Biochemist: How does a small helical protein grip a surface that mixes flexible, positively charged side chains with exposed aromatic rings? That is the problem posed by this site on the signal recognition particle 19 kDa protein from Aciduliprofundum.

The target sequence is: MSVIIYPAYFNIHYSRKQGRRVPKNLAFDPKLETIAKAARELGYEVEIEPDKRYPRFWWSERGRIIIDTDEPKNEVIKKIARKIRNV

The starting minibinder, 79 residues long, is: GLALAREKLEPLADMRPDFLEAVNSEEDYRDQSASLADAILEIAKQLRKAGGSKADVDAFMNDAKRDLPEFAEEYEKRQ

Predicted starting complex, target first:
């Protein structure tokens, strides 16, 4: 199965209404490559789509990653955030 | 004007298959629909602020509802 992850999910500057899916203590200023690297280090199969956009910020945000996993998306997001925040 | 608003709508409509592909749950669907609606409503707001008439805004909104059923659904919920 494929789980699609947008950088907006981690963005410390966004509200939850704007797309953030982690609490602020797990949020950061996201870079696509940082998220992909963390996901690969956790053992996920990762593909990058660098030109795909999140609708709320289609003019400024670029990129998303595809993770091949059967894990629930919210668990994947938390694991990546903890890995990047080193917690 | 209306022409600029329509130009901004086009890339949002073009991204629809990508947005649907990213839906893995009901939460994703709600978030994508709300995200689309927020983007579209901001365009309508800027059209009005730039001097667009009510008729211009209505035309833009009708185009957006036609091109993006997820927006139409979300807009109705917000009424």
């Amino acid at each position: 199965m494929s789980v699609i992850i947008y950088p907006a999910y981690f963005n410390i500057h966004y509200s939850r209404k704007q797309g953030r899916r982690v609490p602020k203590n797990l949020a950061f200023d996201p870079k696509l490559e940082t998220i992909a690297k963390a996901a690969r280090e956790l053992g996920y199969e990762v593909e990058i789509e660098p030109d795909k956009r999140y609708p709320r910020f289609w003019w400024s945000e670029r990129g998303r990653i595809i993770i091949d996993t059967d894990e629930p998306k919210n668990e994947v997001i938390k694991k990546i955030a903890r890995k990047i925040r080193n917690v | 004007g209306l022409a600029l608003a329509r130009e901004k709508l086009e890339p949002l409509a073009d991204m629809r298959p990508d947005f649907l592909e990213a839906v893995n749950s009901e939460e994703d669907y709600r978030d994508q629909s709300a995200s689309l609606a927020d983007a579209i409503l901001e365009i309508a707001k800027q059209l009005r602020k730039a001097g667009g008439s009510k008729a211009d805004v209505d035309a833009f909104m009708n185009d957006a509802k036609r091109d993006l059923p997820e927006f139409a659904e979300e807009y109705e919920k917000r009424q």

Structural biologist: Every structure and outcome here is computed, not measured.

Biochemist: Start with Met15Leu + Ser35Arg. Binder Met15, in helix 1, rests against target Arg53 and Trp58. Ser35, in helix 2, touches target Tyr54 and Arg56, hydrogen-bonding to the latter's backbone.

Structural biologist: Predicted affinity is far lower, with no reliable bound arrangement. Arginine may be too bulky there, but either mutation could be responsible.

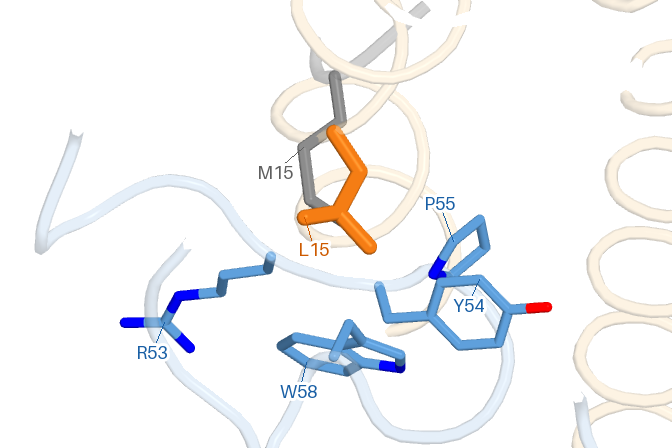
Met15Leu near target Arg53 and Trp58, with the old side chain gray, the new one orange and target residues blue. Only one of the repeated predictions is pictured each time, with dashes for its possible hydrogen bonds; the description keeps to bonds found in a majority of the models.

Biochemist: What about Glu21His + Ala22Asn + Leu36Phe? Glu21 forms a salt bridge with target Arg64, Ala22 sits against target Ile4 and Tyr6, and Leu36 meets target Pro55.

Structural biologist: A large predicted loss, with no dependable placement. Losing the salt bridge or crowding the packed positions could explain it.

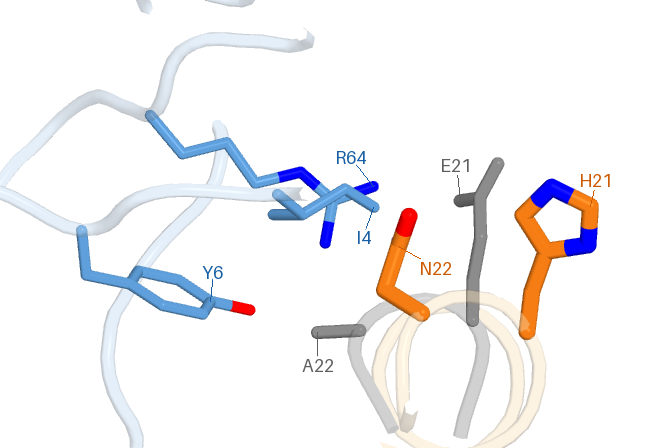
Ala22Asn + Glu21His beside target Ile4, Tyr6 and Arg64.

Biochemist: And Ser35Leu alone, replacing the serine that bonds to target Arg56's backbone?

Structural biologist: The modelled interaction gets much weaker, and the complex is uncertain. Leucine adds bulk and lacks a hydroxyl, suggesting that this position needs something small and polar.

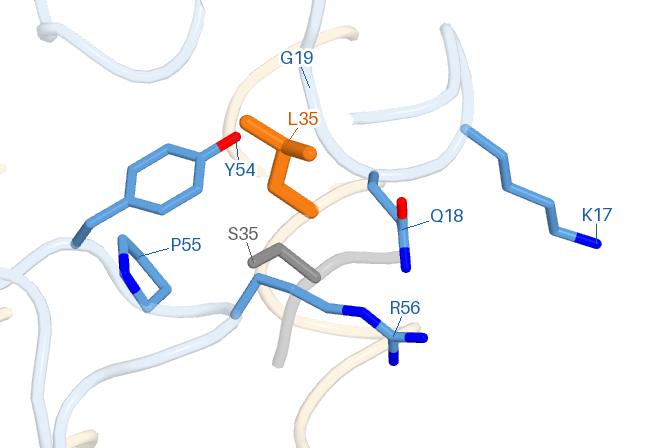
Ser35Leu near target Tyr54, Pro55 and Arg56.

Biochemist: Leu36Glu changes the neighboring residue, which lies against target Pro55.

Structural biologist: It is predicted to bind far more weakly, without a convincing fit. A carboxylate probably gives up water beside the nonpolar proline ring and gets little in return.

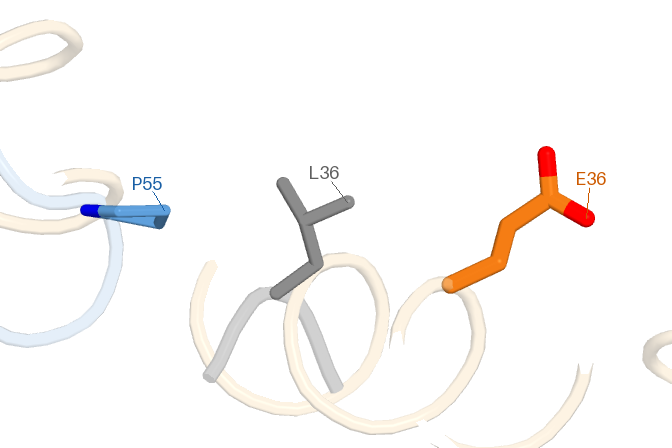
Leu36Glu beside target Pro55.

Biochemist: How does Asp18Glu + Phe19Asp fare? In helix 1, Asp18 pairs with target Lys52 and bonds through its backbone to target Arg64, while Phe19 touches target Pro55.

Structural biologist: Predicted affinity falls sharply, leaving no trustworthy contacts. Charge beside the proline may again be costly, though this step doesn't separate the mutations.

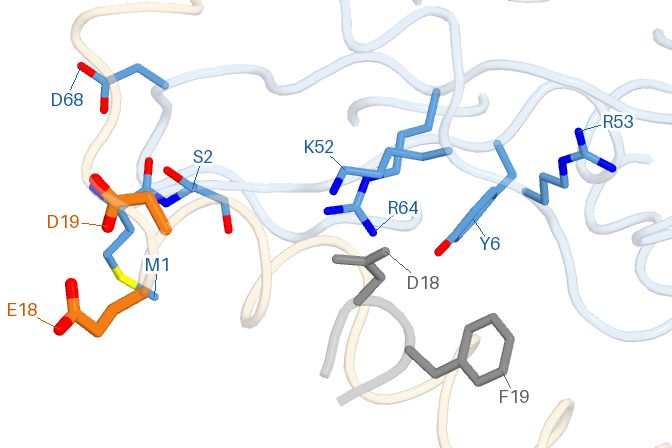
Asp18Glu + Phe19Asp near target Lys52, Arg53 and Arg64.

Biochemist: Ala39Leu enlarges a helix 2 residue that only grazes target Pro55 and Arg56.

Structural biologist: The predicted loss is large, and the binder's placement is unclear. Sparse contact need not mean spare room, and leucine may not fit. The starting design remains the running best.

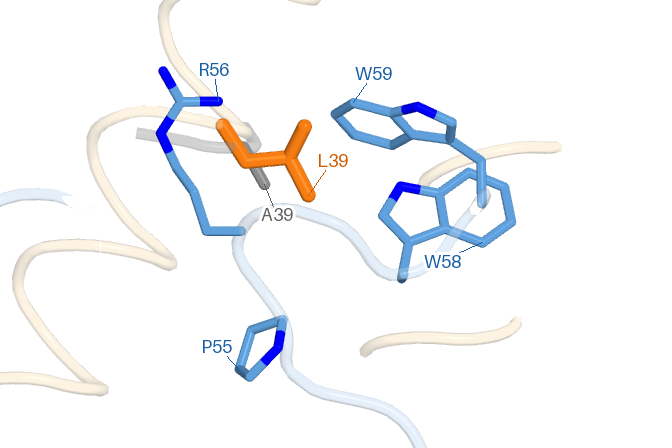
Ala39Leu near target Pro55, Arg56, Trp58 and Trp59.

Biochemist: Farther along helix 2, Glu42 has no lasting target contact. What does Glu42Met do?

Structural biologist: Predicted affinity is higher, making this the running best. Met42 lies against target Trp59, whose ring plausibly suits a flexible, nonpolar partner. Binder Asp31 also gains a hydrogen bond to target Tyr54, while binder Asn24 stops packing against target Lys73.

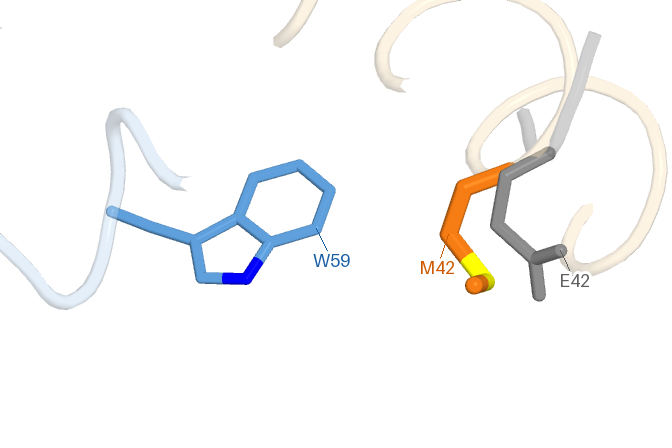
Glu42Met beside target Trp59.

Biochemist: With Met42 carried forward, Phe19Trp enlarges the ring that meets target Pro55.

Structural biologist: The modelled interaction gets weaker. Trp19 keeps that contact and hydrogen-bonds to target Arg53's backbone, but binder Asp31 loses its bond to target Tyr54. Accommodating the larger ring may cost more than its new bond supplies.

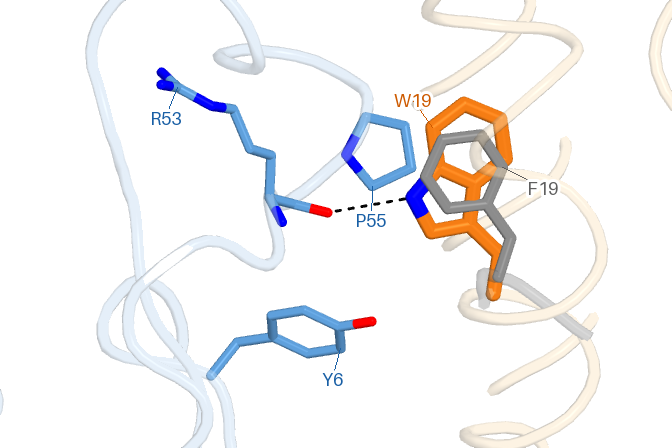
Phe19Trp with target Tyr6, Arg53 and Pro55.

Biochemist: Consider Lys8Leu + Asn24Lys + Glu27Lys. Lys8 brushes target Trp58. Asn24, in the loop between the helices, bonds to target Ser2's backbone and touches target Val3. Glu27 contacts target Arg21 and Asn74.

Structural biologist: Predicted affinity is much lower, and no credible complex emerges. The new lysines may be repelled by target Arg21 and Lys73, although the individual effects are unresolved.

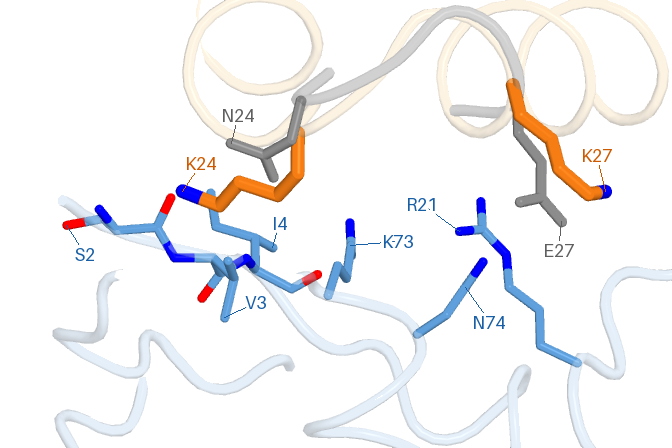
Asn24Lys + Glu27Lys near target Ser2, Arg21, Lys73 and Asn74.

Biochemist: What if Asn24Gln simply lengthens that amide beside target Ser2 and Val3?

Structural biologist: Predicted affinity is essentially unchanged, so Asn24 stays. Glutamine bonds to target Lys73 and the backbones of target Ser2 and Ile4, but binder Ala22 loses its backbone bond to that lysine. The changes may cancel.

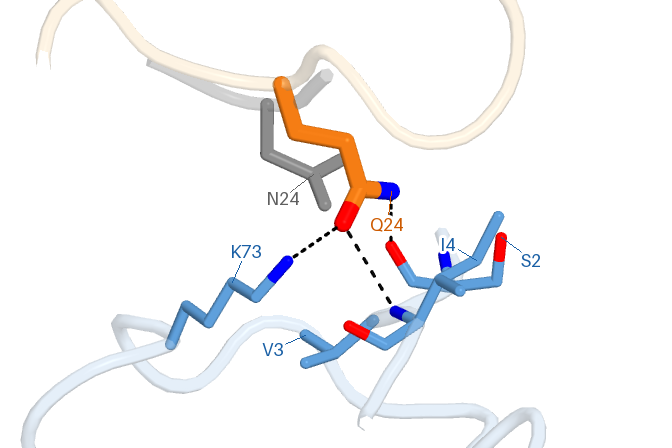
Asn24Gln with target Ser2, Val3, Ile4 and Lys73.

Biochemist: And Asp18Glu + Ala34Tyr? Asp18 pairs with target Lys52, while Ala34, in helix 2, scarcely reaches target Arg56.

Structural biologist: That brings a large predicted loss and no well-defined complex. Both steps containing Asp18Glu fare badly, hinting that acid length matters, but neither isolates it.

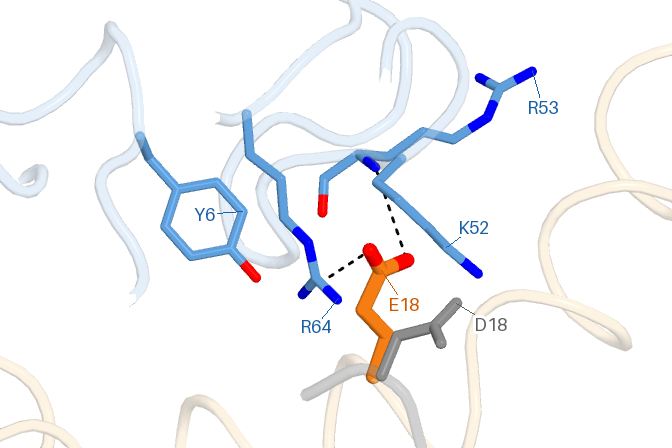
Asp18Glu near target Tyr6, Lys52, Arg53 and Arg64.

Biochemist: What about Phe19Trp + Gln32Tyr? Phe19 rests on target Pro55, and Gln32, in helix 2, skims target Tyr6, Tyr54 and Pro55.

Structural biologist: It is predicted to bind far more tightly and becomes the running best. Trp19 again touches target Pro55 and bonds to target Arg53's backbone, but now also reaches target Trp58. Binder Asn24 gains a hydrogen bond to target Lys73, and binder Glu27 trades its bond to target Asn74 for a salt bridge with target Arg21.

Since Phe19Trp alone is a predicted loss, Tyr32 makes the difference in this background. Its faint contact with target Pro55 doesn't explain why; perhaps it helps seat the tryptophan.

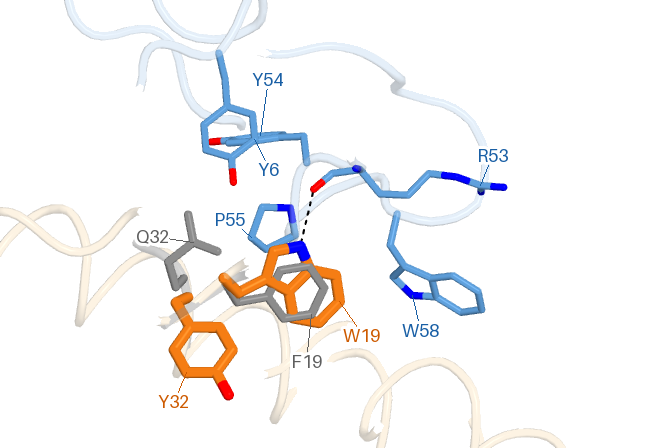
Phe19Trp + Gln32Tyr near target Arg53, Pro55 and Trp58.

Biochemist: On that design comes Lys8Arg + Pro11Met + Asn24Gln. Lys8 now has no persistent target contact, Pro11 touches target Trp58, and Asn24 bonds to target Ser2 and Lys73.

Structural biologist: A predicted gain, so all three join the running best. Arg8 makes no steady contact, Met11 lies against target Trp58, and Gln24 adds a bond to target Ile4's backbone as binder Ala22 again loses its bond. Methionine may cover the tryptophan better or regularize helix 1, but no single mutation can take the credit.

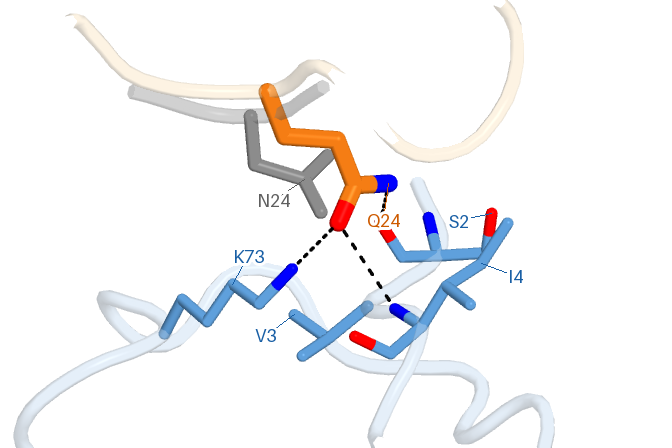
Asn24Gln beside target Ser2, Val3, Ile4 and Lys73.

Biochemist: How about Gln24Leu + Asp28Ile? Gln24 bonds to target Ser2, Ile4 and Lys73, and Asp28, in helix 2, forms salt bridges with target Arg21 and Lys73.

Structural biologist: The modelled interaction gets far weaker, with no reliable geometry. Neither replacement can make those side-chain bonds, which is the likely reason.

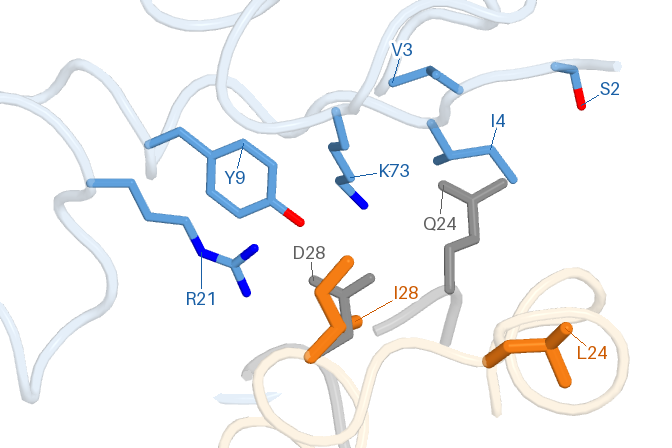
Gln24Leu + Asp28Ile near target Ser2, Ile4, Arg21 and Lys73.

Biochemist: Glu27Asp shortens an acid paired with target Arg21.

Structural biologist: Predicted affinity stays about level, and Glu27 is retained. Aspartate only grazes target Arg21 and Asn74, so the salt bridge seems dispensable, perhaps because binder Asp28 and Asp31 engage the same arginine.

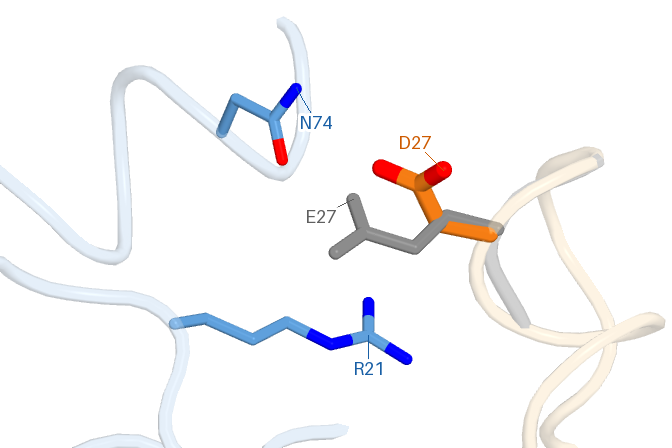
Glu27Asp with target Arg21 and Asn74.

Biochemist: And Leu12Phe + Ser35Arg? Leu12, in helix 1, meets target Trp58, while Ser35 now touches target Pro55 and bonds to target Arg56.

Structural biologist: Predicted affinity drops steeply, and the binder has no clear placement. Every variant enlarging Ser35 fares badly, consistent with crowding, though Phe12 may contribute.

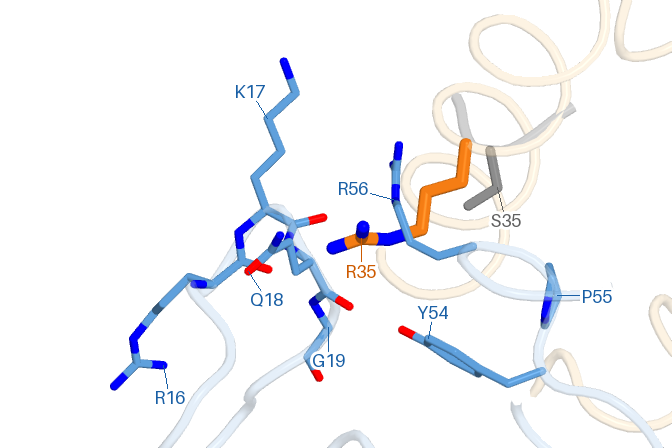
Ser35Arg near target Tyr54, Pro55 and Arg56.

Biochemist: Which design comes out best overall?

Structural biologist: The one carrying Lys8Arg + Pro11Met + Phe19Trp + Asn24Gln + Gln32Tyr + Glu42Met. It has a confidently modelled interface and is predicted to bind far more tightly than the start.

Its sequence is: GLALARERLEMLADMRPDWLEAVQSEEDYRDYSASLADAILMIAKQLRKAGGSKADVDAFMNDAKRDLPEFAEEYEKRQ

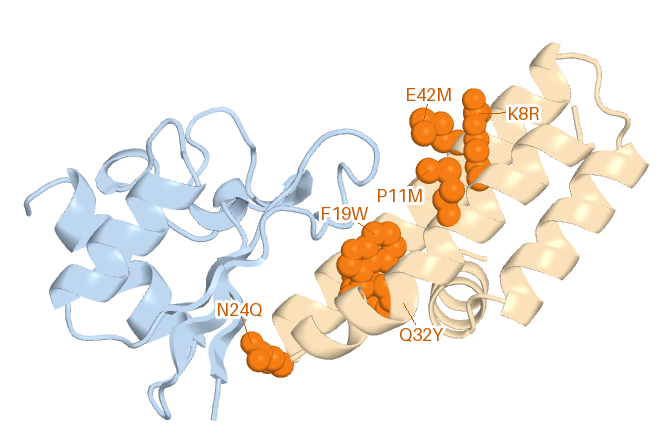
The whole final complex, with the target pale blue, the binder pale orange and side chains that differ from the start as orange spheres.

Biochemist: So what does this target want from a binder?

Structural biologist: The predictions favor nonpolar cover for target Pro55 and Trp58, supplied by binder Met11, Leu12, Met15 and Trp19, with Trp19 favored only alongside Tyr32. Methionine is also preferred to glutamate at binder position 42, although its contact with target Trp59 is not evident in the final interface.

Around that patch, they favor acids facing the target's positive charges: binder Asp18 at target Lys52, Glu21 at target Arg64, Asp28 and Asp31 at target Arg21, and Asp38 at target Arg56. Either acid serves at binder position 27, and an amide at 24 suits the target's strand backbone.

They favor keeping binder Ser35 and Ala39 small and avoiding an acid at 36. Less certainly, because those mutations come in groups, they discourage an acid at 19 and lysines or hydrocarbon side chains in the polar cluster at 24, 27 and 28.